# Nanobody side chains against a bacterial carrier domain-containing protein

The target is a bacterial carrier domain-containing protein.

Target sequence: MIPLKEQIRAFVVESFLFGDTTRTIADDASLIENDIIDSTGILELVTFVEDSFGITVGDAEILPANFDSISKVAAFIASKRSATGPIAAVA

Starting nanobody: QVQLQESGGGLVQPGGSLRLSCAASGGTLATQPTSWVRQAPGEGREWVSSILGRPGLKFYADSVKGRFTIARDNVKNTLYLLMDSLKSDDTAVYYCAKEEYTEATGEQVHWGQGTQVTVSS

Computed backbone of the complex, before any changes:
Amino acid sequence: MIPLKEQIRAFVVESFLFGDTTRTIADDASLIENDIIDSTGILELVTFVEDSFGITVGDAEILPANFDSISKVAAFIASKRSATGPIAAVA
Amino acid sequence: QVQLQESGGGLVQPGGSLRLSCAASGGTLATQPTSWVRQAPGEGREWVSSILGRPGLKFYADSVKGRFTIARDNVKNTLYLLMDSLKSDDTAVYYCAKEEYTEATGEQVHWGQGTQVTVSS
């Protein structure tokens, strides 16, 4: 229904840009280098991902490679959902 | 399993208003996205509006933006669609749908049975 990237973008805008929909965030833009999120913001993003998409994020998976852009978060969610189909991956 | 039941459809004149309700049981609407999707006769399903579980962000199709408002009451566990300025093109069966993913079940979408909205002069 709503694309993953658009759900993630909406959360980032609401939570870290205080609802400013006039700012454009490129899908691949670093959230950290652009000062959009910090270490606390990453944890909020992880919580959002777990709650909104029904996946479990392990401590070892909380990495910039997985969370530092809208595209990276979307790809991470997609990979977790693929791995937990009829045969669930061991975490 | 969540079960969804729509109500509030009916016959209205162009320019009129309706409020659709979608009551949920057997699961919460508060944690993963819920949506309104409509289907006109002889056509495919068209996404209308969604609300996220948290923080409850709202999205609308361009064809309804400014006229429709999605809302969720977490106490009543009910999704609403407030429809204003209705046009004949809004005539359709309106379904609520809840997206749900768990590690046990994978991706699922739960659908209600639909409620008919007819906009006719």

Every structure and binding effect described here is computed, and none is measured.

## CDR2 and the neighbouring loops

Step 1 pairs P55F in CDR2 with T105E in CDR3, and computed binding goes up. The proline rests against target F11 and F48, whereas neither new side chain holds a steady contact. Binder T31 gains a hydrogen bond to the backbone of target D51, while binder R54 and E103 lose theirs to target S52 and T56. These contacts don't clearly explain the gain or say which change earns it. Both carry forward in the current lead.

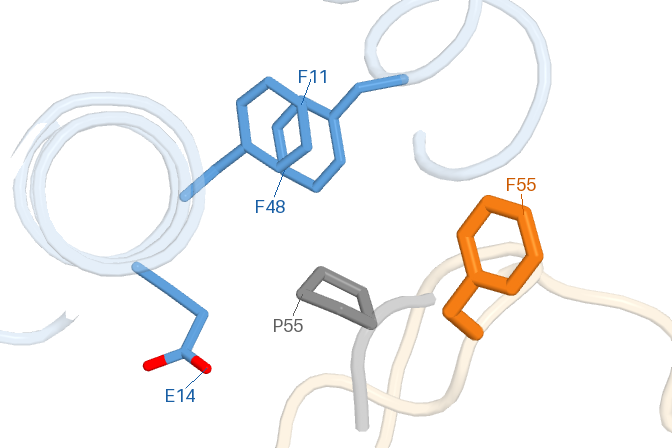
P55F, with the old side chain in gray, the new one in orange, and target F11, E14 and F48 in blue. The close-ups each come from a single predicted structure, whose polar contacts are dashed; the text counts only contacts that most of the models share.

Step 2, F59H in CDR2, is predicted to be very harmful. The phenylalanine lies against target I2, Q7 and A10, and with histidine the nanobody can't be placed reliably. This partly greasy patch probably suits a nonpolar ring better than a smaller, polar one. F59 stays.

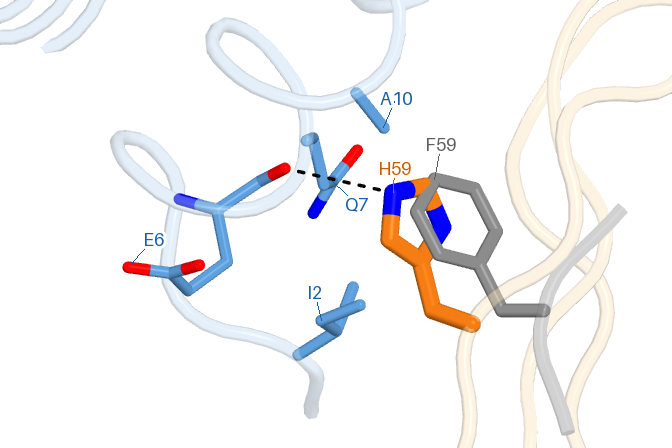
F59H beside target I2, E6, Q7 and A10.

Step 3 makes E99W in CDR3, and computed binding hardly moves. The glutamate touches target M1, while the tryptophan meets target F53, G54, G85 and P86 in a shifted binding mode. Binder T31 and L52 meanwhile let go of target D51 and Q7, so gains and losses may cancel. The change isn't kept.

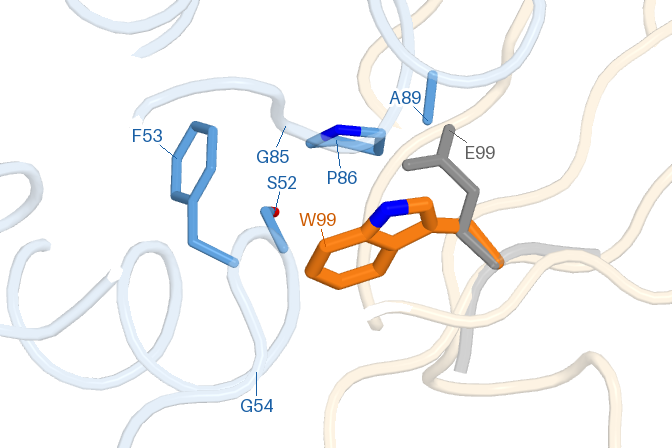
E99W near target F53, G54, G85 and P86, with the old binder laid onto the new pose.

In step 4, Q32G in CDR1 plus L57I in CDR2 underperforms badly in silico. Glycine trades the glutamine's contact with target S52 for a backbone hydrogen bond to D51. Isoleucine, which branches closer to the backbone than leucine, keeps target A10 and F11 but loses E14 and F48. Either loss of packing could be responsible, and both changes are dropped.

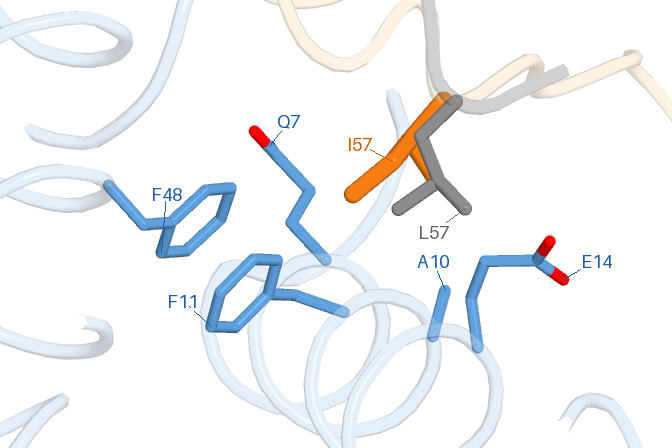
L57I with target A10, F11, E14 and F48.

## Where CDR1 and CDR3 meet the target's D51–I55 stretch

Step 5 is Y101R in CDR3, and computed binding goes down sharply. The tyrosine lies against target I55, R81 and T84 and hydrogen bonds to T84, but the arginine variant gives no trustworthy complex. Losing the ring and putting a positive charge next to target R81 are both plausible causes. The current lead stands.

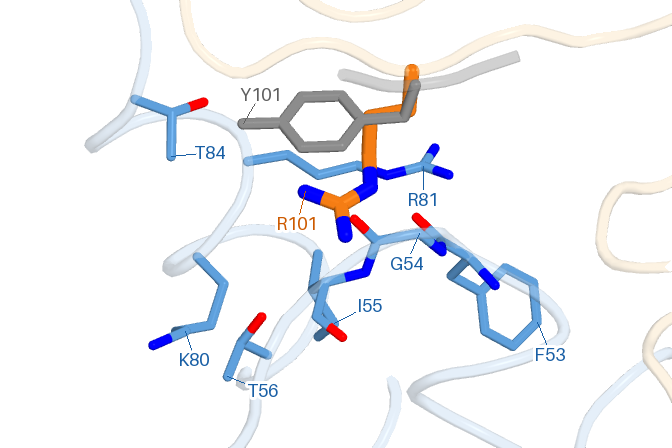
Y101R laid onto the earlier design's pose, near target I55, K80, R81 and T84.

With Q32H, step 6 also falls far below the current lead in computed binding. The glutamine leans on target S52, and with histidine the binding mode becomes uncertain. A rigid ring may fit poorly where a flexible amide sits, though there are no new contacts to check that against.

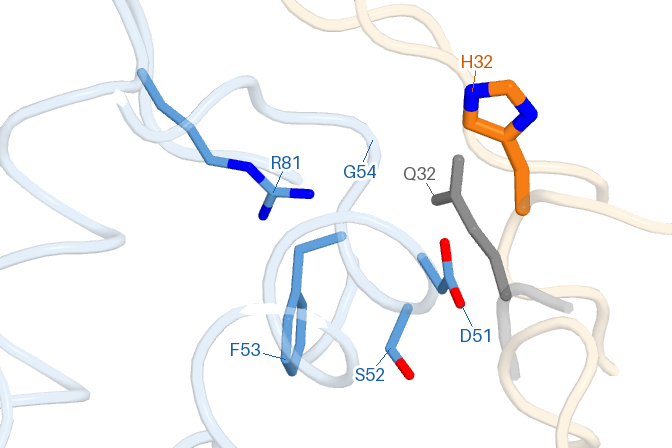
Q32H alongside target D51, S52, F53 and G54.

Step 7, Y101W, outperforms the current lead in silico and replaces it. Tryptophan keeps the contacts with target I55, R81 and T84 and extends to G54 and G85. The hydrogen bond to target T84 goes, as does the packing of binder E107 against target R81. Broad aromatic surface seems to matter more here than the hydroxyl, perhaps because glycines leave backbone exposed for a flat ring to cover.

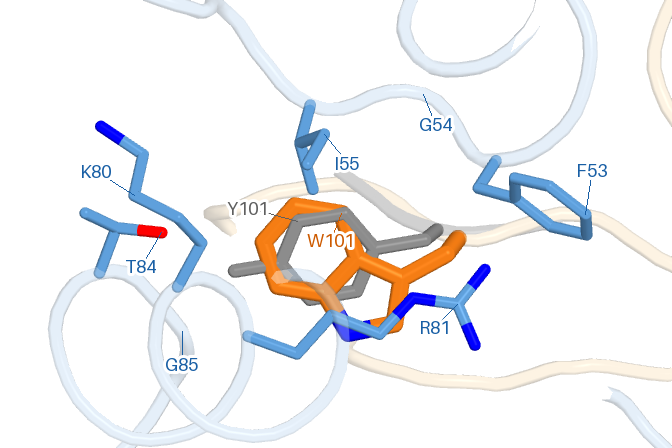
Y101W among target G54, I55, R81, T84 and G85.

Step 8 tries Q32S, which is predicted to be strongly harmful. The shorter serine only grazes target S52, binder T31 loses target D51, and binder W101 loses target G85. New packing by binder L52 and F55 doesn't make up for it. Being polar is apparently not enough at this position, and Q32 stays.

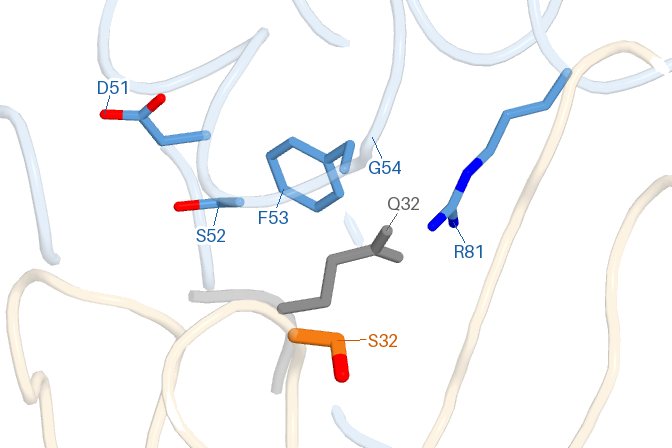
Q32S with target D51, S52, F53 and G54.

In step 9, P33M in CDR1 sends computed binding up. Proline only skims target Q7 and S52, while methionine settles against Q7. Next door, binder Q32 gains a backbone-to-backbone hydrogen bond with target D51 and reaches F53 and G54, as binder T31 and E99 release target D51 and M1. The benefit may come from methionine's reach, from freeing the backbone of proline's constraint, or both. M33 joins the current lead.

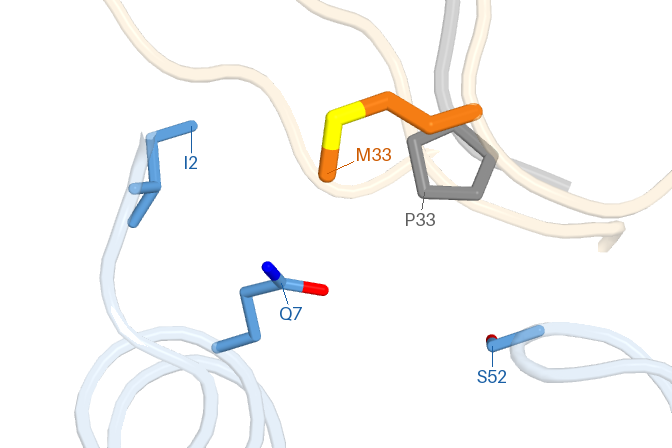
P33M next to target I2, Q7 and S52.

Step 10, M33H, underperforms by a wide margin in silico and is discarded. In place of methionine's fit against target Q7, there is no dependable placement at all. A flexible, nonpolar chain seems to suit this spot better than either proline's compact ring or histidine's polar one.

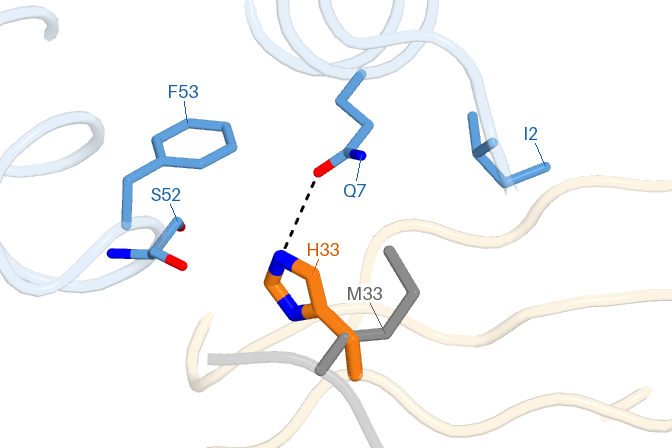
M33H near target I2, Q7, S52 and F53.

## Around target F48 and D51, and the T84–P86 edge

Step 11 combines L52F and R54K in CDR2, and computed binding drops steeply. Phenylalanine keeps the leucine's contacts with target Q7, F48 and S52 and adds F53. Lysine forms a salt bridge with target D51, which the arginine simply touches in the current lead. That looks attractive locally, but binder Q32 loses its hydrogen bond to target D51 and its packing against S52 and F53. Disturbing CDR1 may be the cost, though neither change is tested alone. Neither is kept.

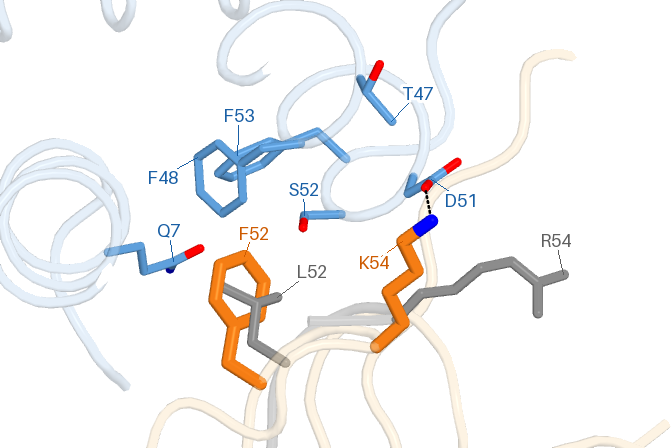
L52F and R54K with target Q7, F48, D51, S52 and F53.

Step 12, A104E in CDR3, is predicted to be harmless, with no real gain. Alanine and glutamate both just brush target P86, so the added charge probably has little to interact with. The current lead keeps A104.

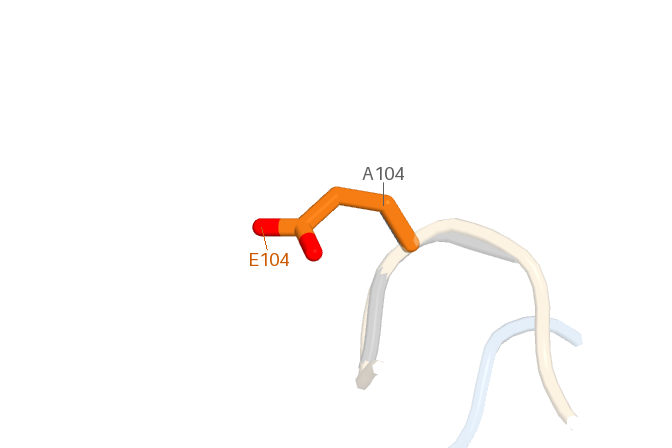
A104E, with no target residue close enough to draw.

Step 13 brings L52Y together with W101E, and the pair underperforms severely in silico. In the current lead, the leucine sits against target Q7, F48 and S52, and the tryptophan spans the patch around target I55 and R81. The variant finds no convincing binding mode and is dropped. Removing the ring at binder position 101 echoes step 5, but the bulkier tyrosine could also contribute.

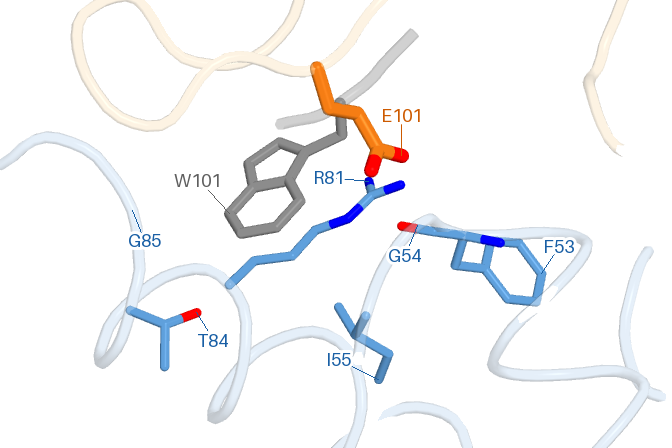
W101E laid onto the earlier design's pose, near target G54, I55, R81 and T84.

A104K, in step 14, leaves computed binding about level and isn't adopted. Like alanine, lysine makes only glancing contact with target P86. Since either charge is tolerated, this side chain likely faces mostly solvent.

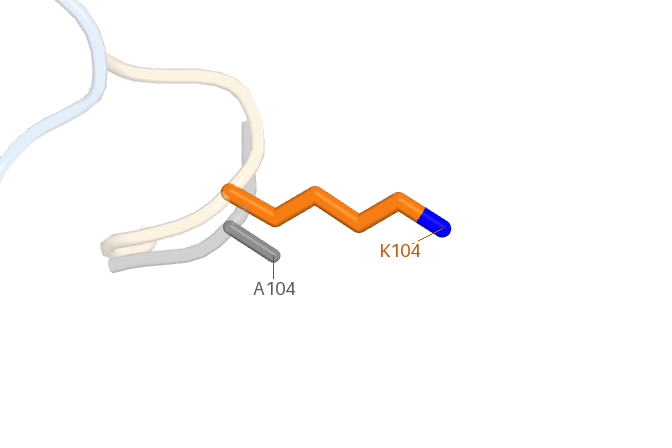
A104K, with no target residue within drawing range.

Step 15 makes G53H in CDR2 and E103A in CDR3, a combination predicted to be very harmful. The glycine lightly touches target D51 and S52, while histidine finds no lasting partner. Alanine only skims target T84 to P86, where the glutamate rests against T84. Binder Q32 loses the same contacts as in step 11, again suggesting a disturbed CDR1. The effects of the two changes can't be separated, and both are left behind.

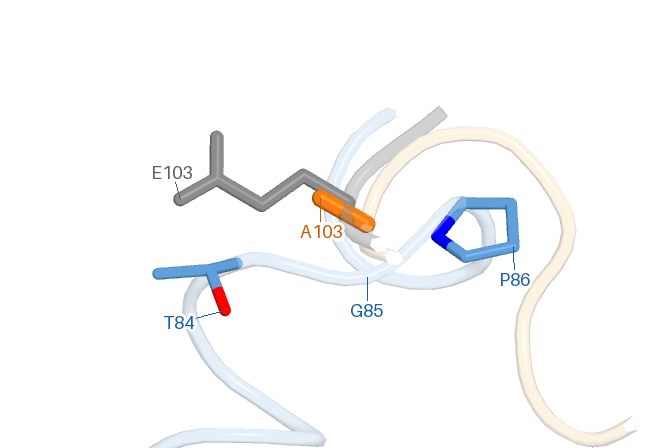
E103A beside target T84, G85 and P86.

In step 16, F55P with A104E takes computed binding down. In the current lead, the phenylalanine lies against target F11 and E14, whereas proline meets F11 and F48. The new glutamate has no steady partner. Binder Q32 also loses target F53 and G54, and binder W101 loses target G85. Because A104E alone is neutral in step 12, the return to proline is the likelier cause. The current lead is unchanged.

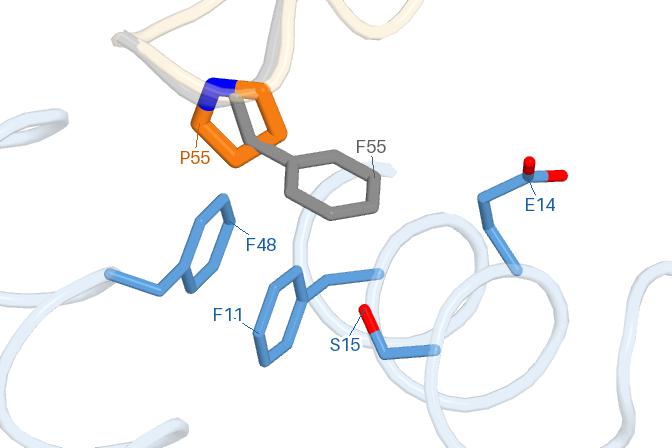
F55P with target F11, E14, S15 and F48.

Step 17, Q32K, underperforms heavily in silico. Lysine keeps the backbone hydrogen bond to target D51 and the contact with S52, but loses F53 and G54. Binder W101 slips off target G85, and the salt bridge from binder E107 to target R81 breaks. Taken with the other replacements here, this suggests that glutamine's particular length and neutral amide matter beyond the backbone bond. Q32 is retained.

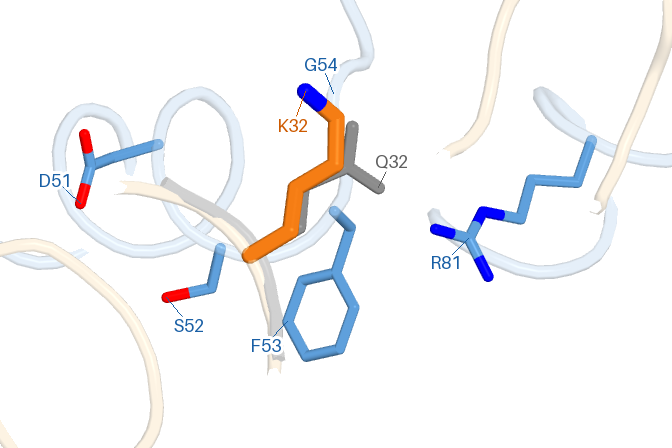
Q32K near target D51, S52, F53, G54 and R81.

Step 18 pairs E105D with G106E in CDR3 and is predicted to be harmful. Both old residues only graze target P86. The aspartate holds no steady contact, and the new glutamate lies against target G85, which binder W101 now loses. Binder E107 also loses its salt bridge to target R81, and binder W47 leaves target M1. The pair may reshape the loop at its neighbours' expense, and it isn't kept.

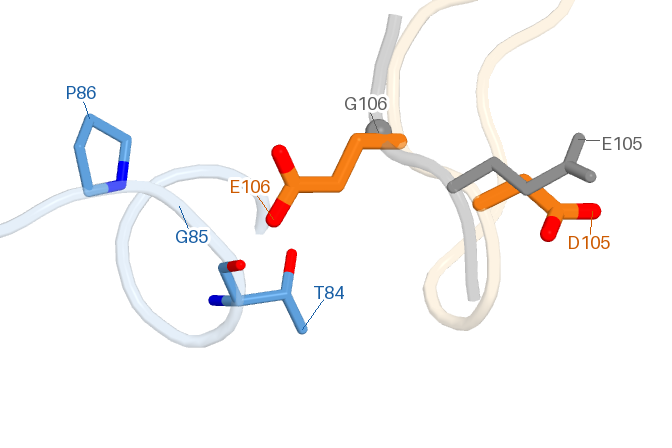
G106E and E105D beside target T84, G85 and P86.

## The whole interface

The best design is the one from step 9, carrying P33M, P55F, Y101W and T105E. It far outperforms the starting nanobody in silico, and its interface is predicted with confidence.

Final sequence: QVQLQESGGGLVQPGGSLRLSCAASGGTLATQMTSWVRQAPGEGREWVSSILGRFGLKFYADSVKGRFTIARDNVKNTLYLLMDSLKSDDTAVYYCAKEEWTEAEGEQVHWGQGTQVTVSS

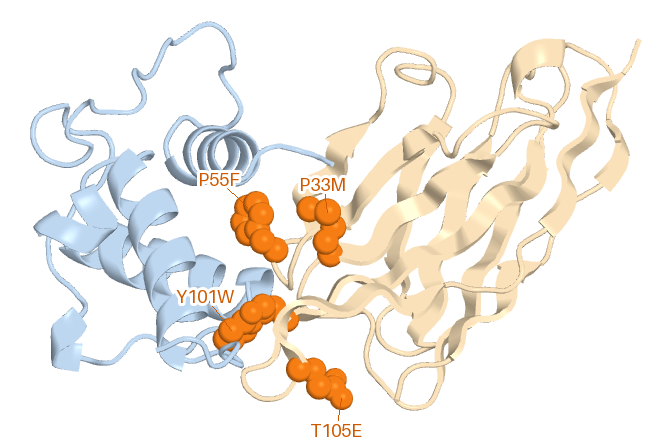
The final complex, with the target in pale blue, the binder in pale orange and the side chains that differ from the start as orange spheres.

In CDR1, the predictions favor glutamine at binder position 32, lying along target D51 to G54, and a flexible, nonpolar methionine at 33 against target Q7. In CDR3 they favor a large aromatic at 101, with tryptophan the best of those tried, covering target G54, I55, R81, T84 and G85. Nearby, binder E103 touches target T84 and binder E107 pairs with target R81, though neither is tested alone. Position 104 accepts either charge, and the value of E105 is unresolved.

In CDR2, the predictions favor a hydrophobic face toward the target helices: phenylalanine at 59 against target I2, Q7 and A10, and probably another at 55 against target F11 and E14. Binder L52, G53, R54 and L57 look worth keeping, although that evidence comes only from paired changes.

The predictions argue against replacing binder Q32, putting histidine at 33 or 59, or putting a charged side chain at 101. They also disfavor changes that gain a local contact while loosening the hold of binder Q32 or W101 on the target.